Designing a minibinder for a Burkholderiales PEGA domain protein

The target is a PEGA domain-containing protein from Burkholderiales, possibly one domain of a longer chain. Its site is mostly loops, mixing charged residues with two tryptophans, beside a hydrophobic helical stretch.

Target sequence: MSKLIVQRHKAIWQDAARDYVILVDGKELGRVGNGSEIEIQIKPGTHTVQLKIDWCRSPKITITVATEQAITLDCGPNSTPLLALIYIIFLRKNYLWLRAN

Starting binder, 67 residues: DEIEELKEDNKDLKDGIYEDRKDIMEFIKEIEAGKKLSKSKRMMLIWYTEKFYIHKALYKIVYKKLQ

Computed backbone of the complex, before any changes:
Amino acid sequence: MSKLIVQRHKAIWQDAARDYVILVDGKELGRVGNGSEIEIQIKPGTHTVQLKIDWCRSPKITITVATEQAITLDCGPNSTPLLALIYIIFLRKNYLWLRAN
Amino acid sequence: DEIEELKEDNKDLKDGIYEDRKDIMEFIKEIEAGKKLSKSKRMMLIWYTEKFYIHKALYKIVYKKLQ
């Protein structure tokens, strides 16, 4: 088995009391809280990872992980709190950022 | 399929309305308990209230498209 580690950067304001849903290949495999991390066991191979909160999303990223390998992703909000309301309406699929280390 | 995407959007917006209300109610409980909200908590309450109404408006729009 291989591991996916998702690290969520701490935000003071935006969605601080909420968890991001972690979608792996379209399925919820975990949730990560503000300033926290989660370790998810995944099969070796290629996976698509995306974060979800309400109807908002991060971009999808594709990762490839070898047997017994761990990969770490970082995530957080993609805007200031003021601009976030505009993102919810017009740019919802880029509301969150998601990057590999 | 566009219809299935709208159904998912509608569910996500409905869940967002519910979650926003829960976040807002935590601030209301502090006020009812006689606590003063800090400046940052007052700004957060305003922000979550605006988000709540944005989700409601978007929900109505998506719901009408499903009709």
């Amino acid at each position: 088995m291989s591991k996916l580690i998702v690290q969520r950067h701490k935000a003071i304001w935006q969605d601080a009391a909420r968890d991001y849903v972690i979608l792996v290949d379209g399925k919820e495999l975990g949730r990560v809280g503000n300033g926290s991390e989660i370790e998810i066991q995944i099969k070796p191979g290629t996976h698509t990872v995306q974060l979800k909160i309400d109807w908002c999303r991060s971009p999808k990223i594709t990762i490839t992980v070898a047997t017994e390998q761990a990969i770490t992703l970082d995530c957080g909000p993609n805007s200031t709190p003021l601009l976030a309301l505009i993102y919810i309406i017009f740019l919802r699929k880029n509301y969150l950022w998601l990057r590999a280390n | 399929d566009e219809i299935e995407e709208l159904k998912e959007d509608n569910k996500d917006l409905k869940d967002g309305i519910y979650e926003d209300r829960k976040d807002i109610m935590e601030f209301i409980k502090e006020i009812e308990a006689g606590k003063k909200l800090s400046k940052s908590k007052r700004m957060m309450l305003i922000w979550y209230t605006e988000k709540f109404y944005i989700h409601k408006a978007l929900y109505k729009i998506v719901y009408k498209k499903l009709q």

All structures and binding effects here are computed predictions, not experimental findings. Each variant is built on, and compared with, the best design so far, called the reference. Mutated residues belong to the binder, which presents two helices to the site.

1. Binder Asp12 forms salt bridges with target Lys52 and Arg57, while Val62 grazes Trp55. What follows from Asp12 to His with Val62 to Ile? Prediction: The calculation strongly disfavors the pair. Ile62 packs against target Trp55, but His12 only rests on Val21, Lys52 and Asp54. Losing the carboxylate between two positive side chains probably hurts, even though binder Asp9 takes over both bridges.

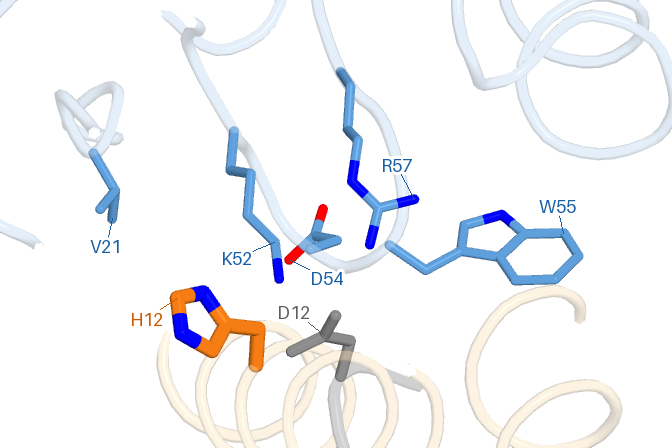
Asp12 to His near target Lys52, Asp54 and Arg57, with the old side chain gray, the new one orange and target residues blue. These views use one predicted model apiece and draw its polar contacts as dashes; the text counts only contacts that most of the models share.

2. Binder Glu19 pairs with target Arg18, and Asp23 brushes Ala17 and Arg18. How does Glu19 to Leu with Asp23 to Glu fare? Prediction: It underperforms badly in silico. The binder cannot be placed with confidence, so there are no reliable contacts to explain why.

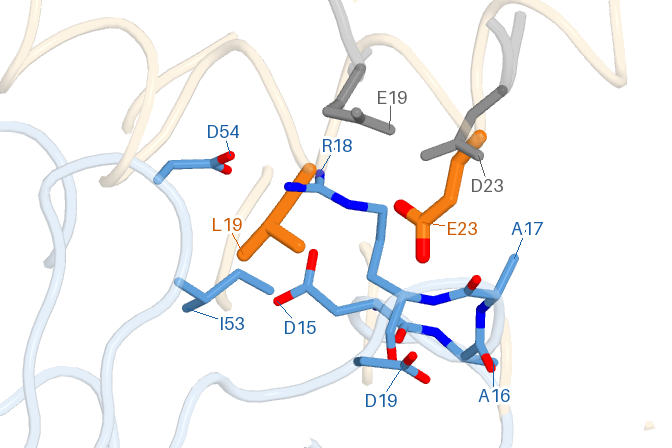
Glu19 to Leu and Asp23 to Glu, overlaid on the reference pose near target Ala17 and Arg18.

3. Binder Glu5 forms a salt bridge with target Arg92, and Met44 lies against Trp13. What do Glu5 to Asn and Met44 to Glu do? Prediction: They are predicted to boost binding, and this variant becomes the reference. Asn5 has no steady partner. Glu44 still packs on target Trp13, reaches Ala16 and hydrogen-bonds to the Ala17 backbone. Anchoring that loop may outweigh the lost bridge, though neither mutation is tested alone.

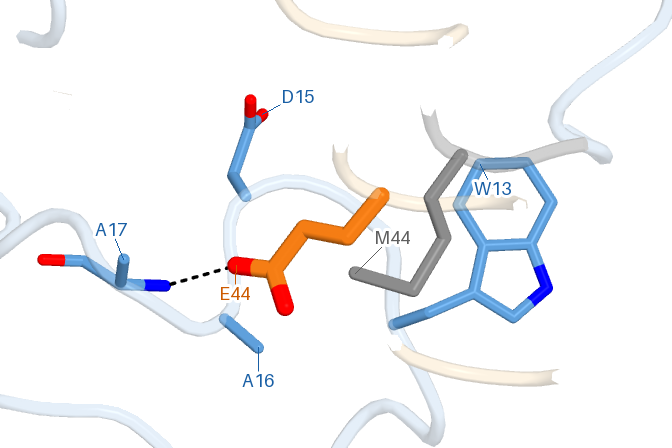
Met44 to Glu beside target Trp13, Ala16 and Ala17.

4. Binder Asp9 touches target Trp55 and pairs with Arg92, while Asp20 pairs with Arg18 but sits near the like-charged Asp54. What about Asp9 to Phe with Asp20 to Asn? Prediction: Computed binding is greatly diminished. Phe9 packs against target Trp55 and Arg92, and Asn20 hydrogen-bonds to Asp54. These contacts apparently cannot replace two salt bridges.

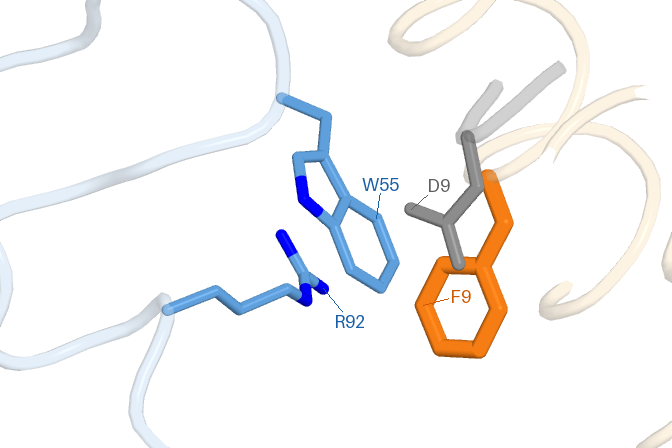
Asp9 to Phe beside target Trp55 and Arg92.

5. Binder Asp20 and Asp23 both pair with target Arg18, while Trp47 spans Trp13 to Asp15, Ala84, Leu85 and Ile88. How do Asp20 to Glu, Asp23 to Ile and Trp47 to Tyr compare? Prediction: The calculation disfavors them. Glu20 keeps its bridge, and Ile23 packs on target Ala17 and Arg18. Tyr47 trades a hydrogen bond to target Asp15 for one to Tyr95 and loses Leu85 and Ile88, so the smaller ring may fill this space less well.

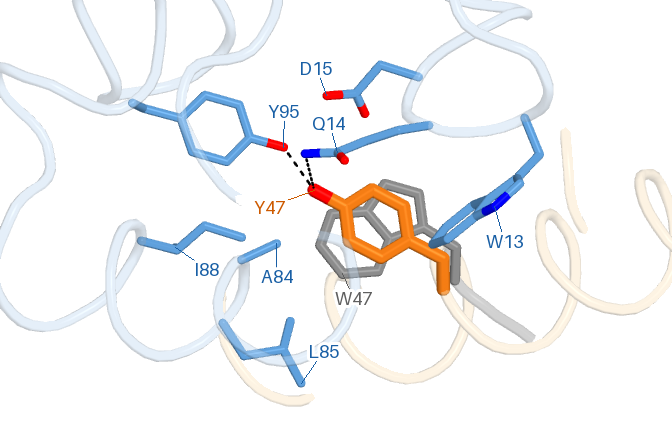
Trp47 to Tyr among target Trp13, Asp15, Leu85, Ile88 and Tyr95.

6. Binder Glu19 contacts target Arg18 through packing and a backbone hydrogen bond, and Asp23 forms a salt bridge with it. What happens with Glu19 to Met and Asp23 to Leu? Prediction: This variant outperforms the reference in silico and replaces it. Both new side chains pack on target Arg18, and Leu23 also reaches Ala17. Arginine has a hydrocarbon stem, which well-fitted nonpolar neighbors can plausibly cover.

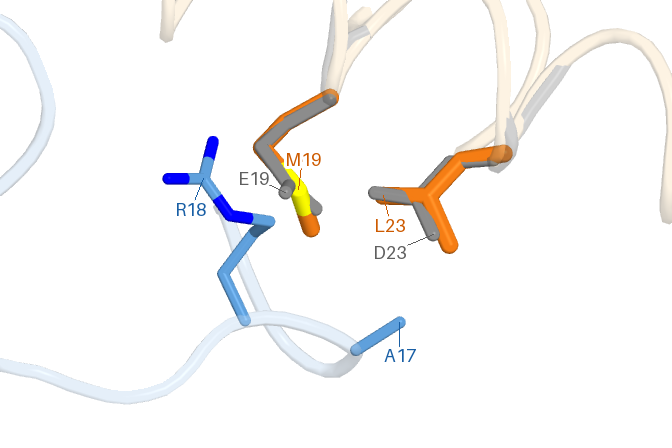
Glu19 to Met and Asp23 to Leu beside target Ala17 and Arg18.

7. Binder Glu44 rests on target Trp13, and Tyr48 packs on Asp15 and Ala17 while hydrogen-bonding to the loop's backbone. What comes of Glu44 to Phe with Tyr48 to Glu? Prediction: A large drop in binding is predicted. Phe44 keeps the Trp13 contact, but Glu48 finds no stable partner and binder Leu23 loses its packing. Removing the tyrosine probably loosens the hold on this loop.

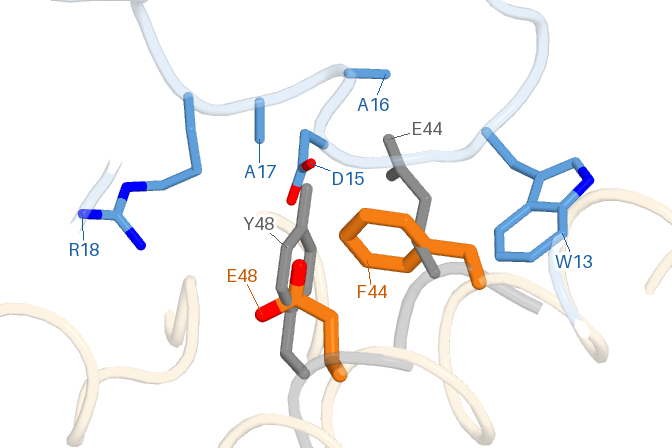
Glu44 to Phe and Tyr48 to Glu near target Trp13 and Asp15 to Arg18.

8. Binder Leu23 covers target Ala17 and Arg18, Ile54 meets Leu85 and Ile89, and Leu58 meets Trp55. How do Leu23 to Lys, Ile54 to Ala and Leu58 to Ala perform? Prediction: They fall far behind in silico. Lys23 barely reaches the loop and brings positive charge near target Arg18. Both alanines still make contact but likely bury less surface, and binder Trp47 shifts off target Leu85 and Ile88.

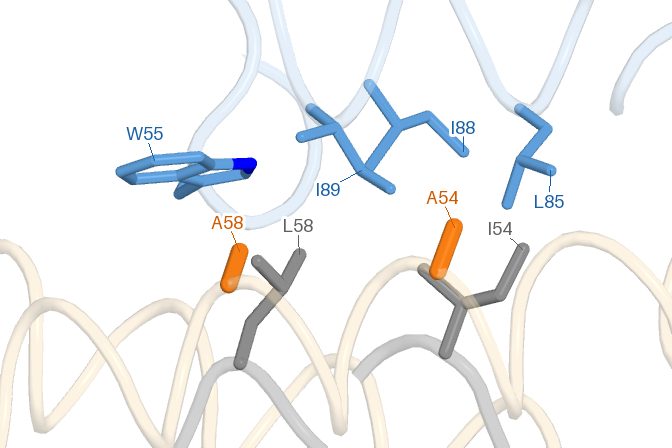
Ile54 to Ala and Leu58 to Ala near target Trp55, Leu85, Ile88 and Ile89.

9. Binder Glu8 pairs with target Arg57, Leu13 lies on Trp55, and Tyr48 holds the loop around Ala17. What is expected of Glu8 to Phe, Leu13 to Ile and Tyr48 to Gln? Prediction: The set is heavily disfavored by the calculation. Ile13 stays on target Trp55, but Phe8 only skims Lys52 and Arg57, and Gln48 makes no lasting contact. The lost bridge and lost ring may both contribute.

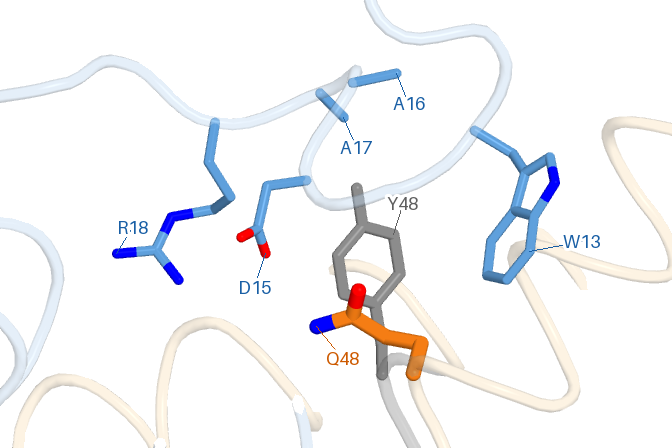
Tyr48 to Gln near target Asp15, Ala16 and Ala17.

10. Binder Asp9 pairs with target Arg92, Asp12 with Lys52 and Arg57, and Lys51 with Asp15 and Asp54. Where do Asp9 to Phe, Asp12 to Asn and Lys51 to Glu lead? Prediction: Modelled binding is sharply diminished, and no trustworthy pose emerges. Removing two negative charges and putting another where the target is acidic probably breaks the charge match.

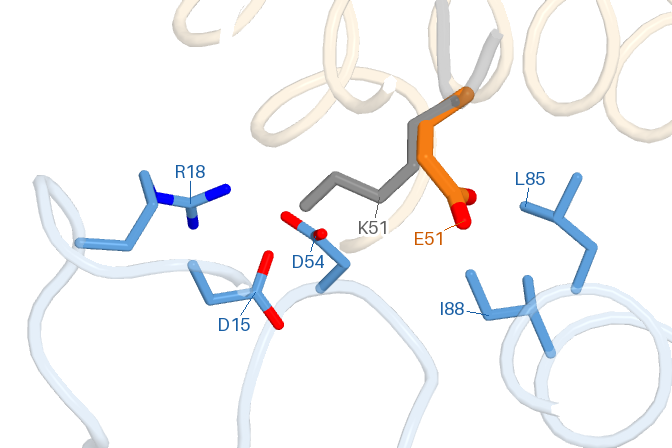
Lys51 to Glu, overlaid on the reference pose near target Asp15, Arg18 and Asp54.

11. Binder Asp9 and Leu13 both touch target Trp55, and Asp9 also pairs with Arg92. What about Asp9 to Ser with Leu13 to Lys? Prediction: The variant underperforms by a wide margin in silico. Its placement is uncertain, but serine cannot form the salt bridge, and lysine may suit the tryptophan's surroundings less well than leucine.

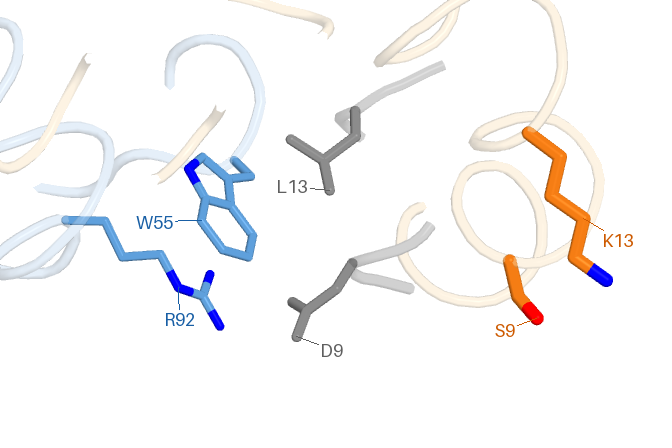
Asp9 to Ser and Leu13 to Lys, overlaid on the reference pose near target Trp55 and Arg92.

12. Binder Leu23 packs on target Ala17 and Arg18, while Ser40 grazes Ile12 and Trp13. What do Leu23 to Ile and Ser40 to Met do? Prediction: They are predicted to diminish binding greatly. Ile23 keeps the same partners and Met40 packs on target Ile12, while binder Trp47 loses its packing on Asp15. These small contact changes do not explain so large an effect.

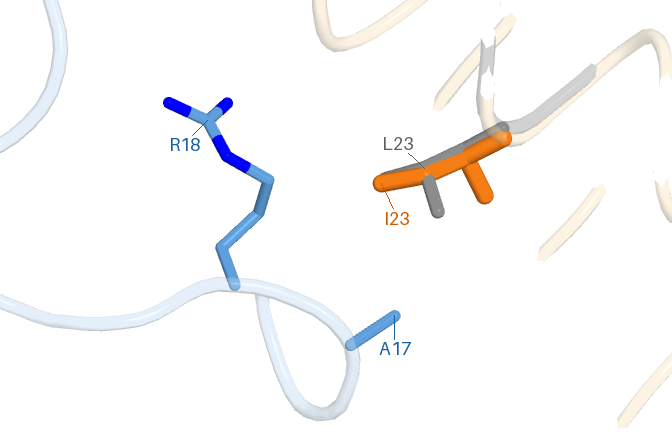
Leu23 to Ile beside target Ala17 and Arg18.

13. Binder Asp12 bridges target Lys52 and Arg57, and Glu44 touches Trp13. How does Asp12 to Gln with Glu44 to Met fare? Prediction: The calculation strongly disfavors it. Met44 still meets target Trp13, and Gln12 hydrogen-bonds to Arg57, but both salt bridges vanish, as does that of binder Glu8. A neutral amide seems a poor substitute at this positive patch.

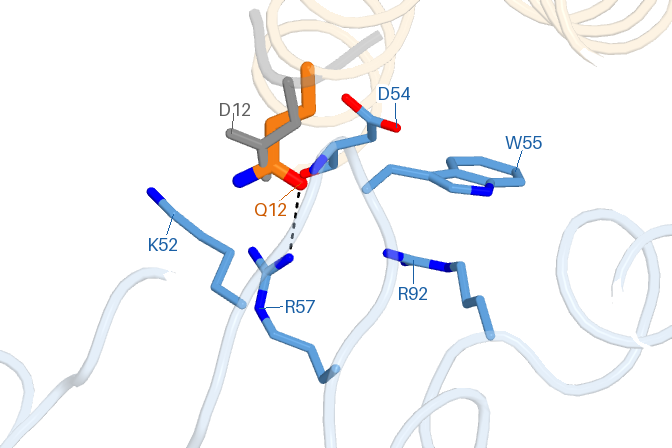
Asp12 to Gln near target Lys52, Trp55 and Arg57.

14. Binder Glu8 pairs with target Arg57, and Glu44 lies against Trp13. What follows from Glu8 to Val with Glu44 to Tyr? Prediction: This pair underperforms in silico. Val8 hardly reaches target Arg57, and Tyr44 adds no partner beyond Trp13. Binder Trp47 and Tyr48 also lose contacts with target Asp15, which may compound the missing bridge.

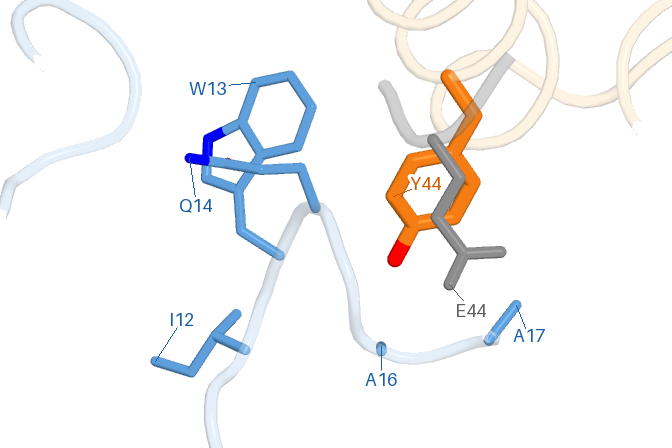
Glu44 to Tyr near target Trp13, Ala16 and Ala17.

15. Binder Gly16 grazes target Asp54, Ser40 grazes Ile12 and Trp13, and Thr49 has no steady partner. What happens with Gly16 to Ala, Ser40 to Ala and Thr49 to Lys? Prediction: The calculation favors this variant, making it the reference. The binder's new Ala16 packs on target Asp54, while Ala40 and Lys49 add no contacts. Binder Glu44 gains packing and a backbone hydrogen bond at target Ala16. All three substitutions favor helices, which may also help.

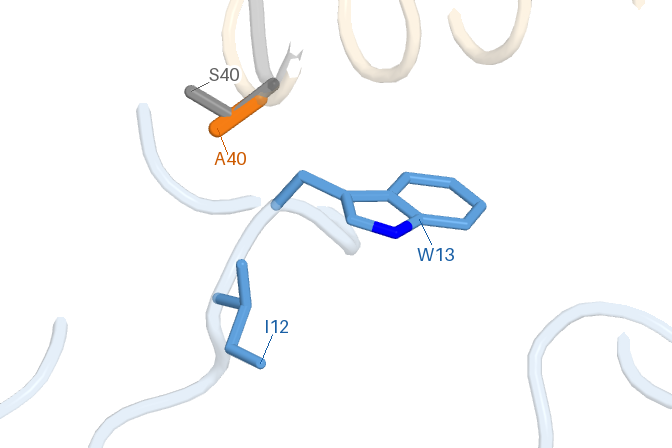
Ser40 to Ala beside target Ile12 and Trp13.

16. Binder Leu23 covers target Ala17 and Arg18, Glu44 touches Trp13 and bonds to the backbone of Ala16 and Ala17, and Ile54 meets Ile89. How do Leu23 to Met, Glu44 to Asp and Ile54 to Val compare? Prediction: Expected binding is much diminished. Val54 keeps its contact, but Met23 and Asp44 only skim the target, and binder Tyr48 loses target Asp15 and Ala17. Aspartate may be too short to reach the backbone.

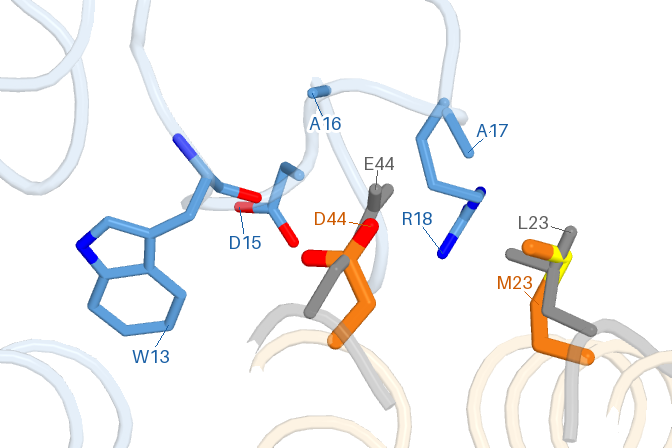
Leu23 to Met and Glu44 to Asp near target Trp13, Ala16, Ala17 and Arg18.

17. Binder Leu13 rests on target Trp55, while Lys51 pairs with Asp15 and Asp54 and packs on Ile88. What comes of Leu13 to Ile with Lys51 to Asn? Prediction: The pair does far worse in silico, with no dependable placement. Ile13 still allows a pose in variant 9, so suspicion falls on losing the lysine's charge and reach.

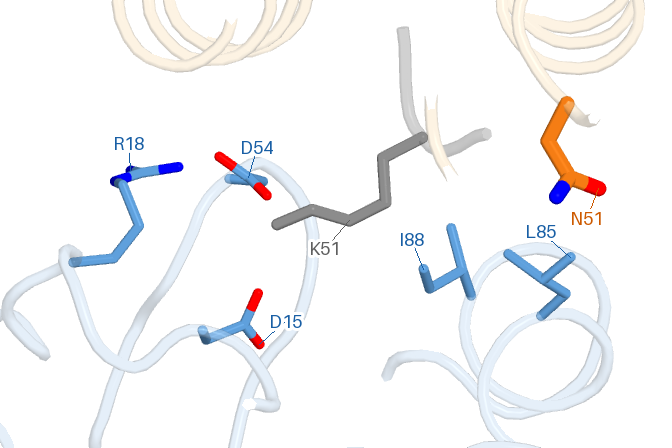
Lys51 to Asn, overlaid on the reference pose near target Asp15, Asp54 and Ile88.

18. Binder Leu13 touches target Trp55, and Tyr48 packs on Asp15, Ala17 and Arg18 while bonding to the Ala17 backbone. What about Leu13 to Ile with Tyr48 to Asn? Prediction: They are predicted to diminish binding. Ile13 keeps its contact, but Asn48 has no consistent partner, and binder Glu44 loses part of its hold. The ring again appears to support this loop contact.

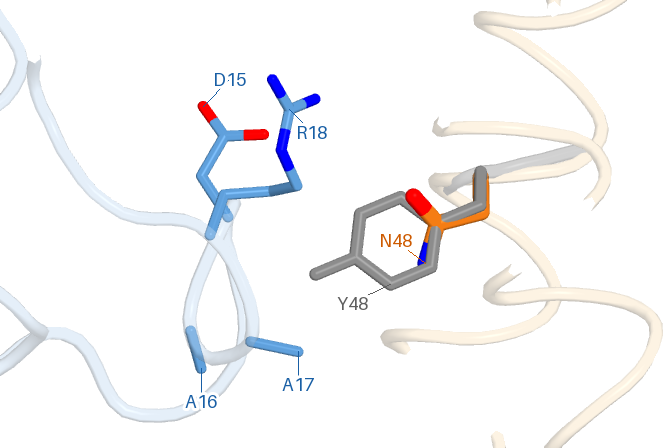
Tyr48 to Asn near target Asp15, Ala17 and Arg18.

The best design overall is variant 15, which also carries the mutations of variants 3 and 6. It far outperforms the start in silico, with a confidently predicted interface.

Final binder: DEIENLKEDNKDLKDAIYMDRKLIMEFIKEIEAGKKLSKAKRMELIWYKEKFYIHKALYKIVYKKLQ

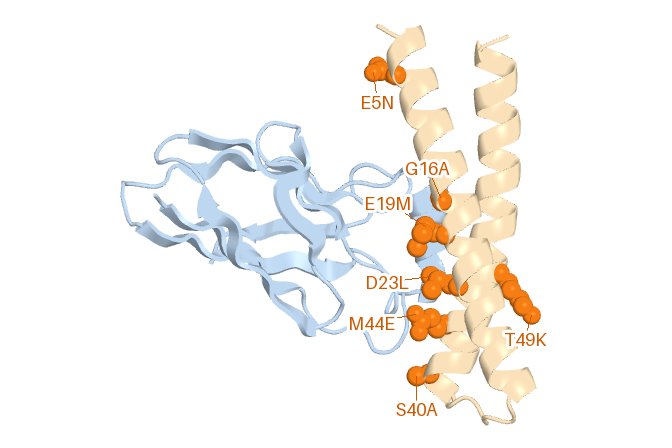
The final complex, with the target pale blue, the binder pale orange and side chains that differ from the start as orange spheres.

Because mutations come in groups, each position's role is an inference. The predictions favor matched charges: binder Glu8, Asp9 and Asp12 facing target Lys52, Arg57 and Arg92, and binder Lys51 between target Asp15 and Asp54.

They also favor nonpolar cover, with binder Leu13 and Leu58 on target Trp55, Ile54 on Ile89, Met19 and Leu23 on Arg18, and a small alanine at position 16 against Asp54. Binder Trp47 supplies a large ring spanning the target's Trp13 loop and hydrophobic helix, while Glu44 and Tyr48 combine packing with hydrogen bonds to that loop's backbone.

The calculations argue against neutralizing the charged anchors, shrinking the hydrophobic ones or replacing Tyr48 with a nonaromatic polar residue. Even close substitutes, such as Ile for Leu23 or Asp for Glu44, appear only in disfavored variants.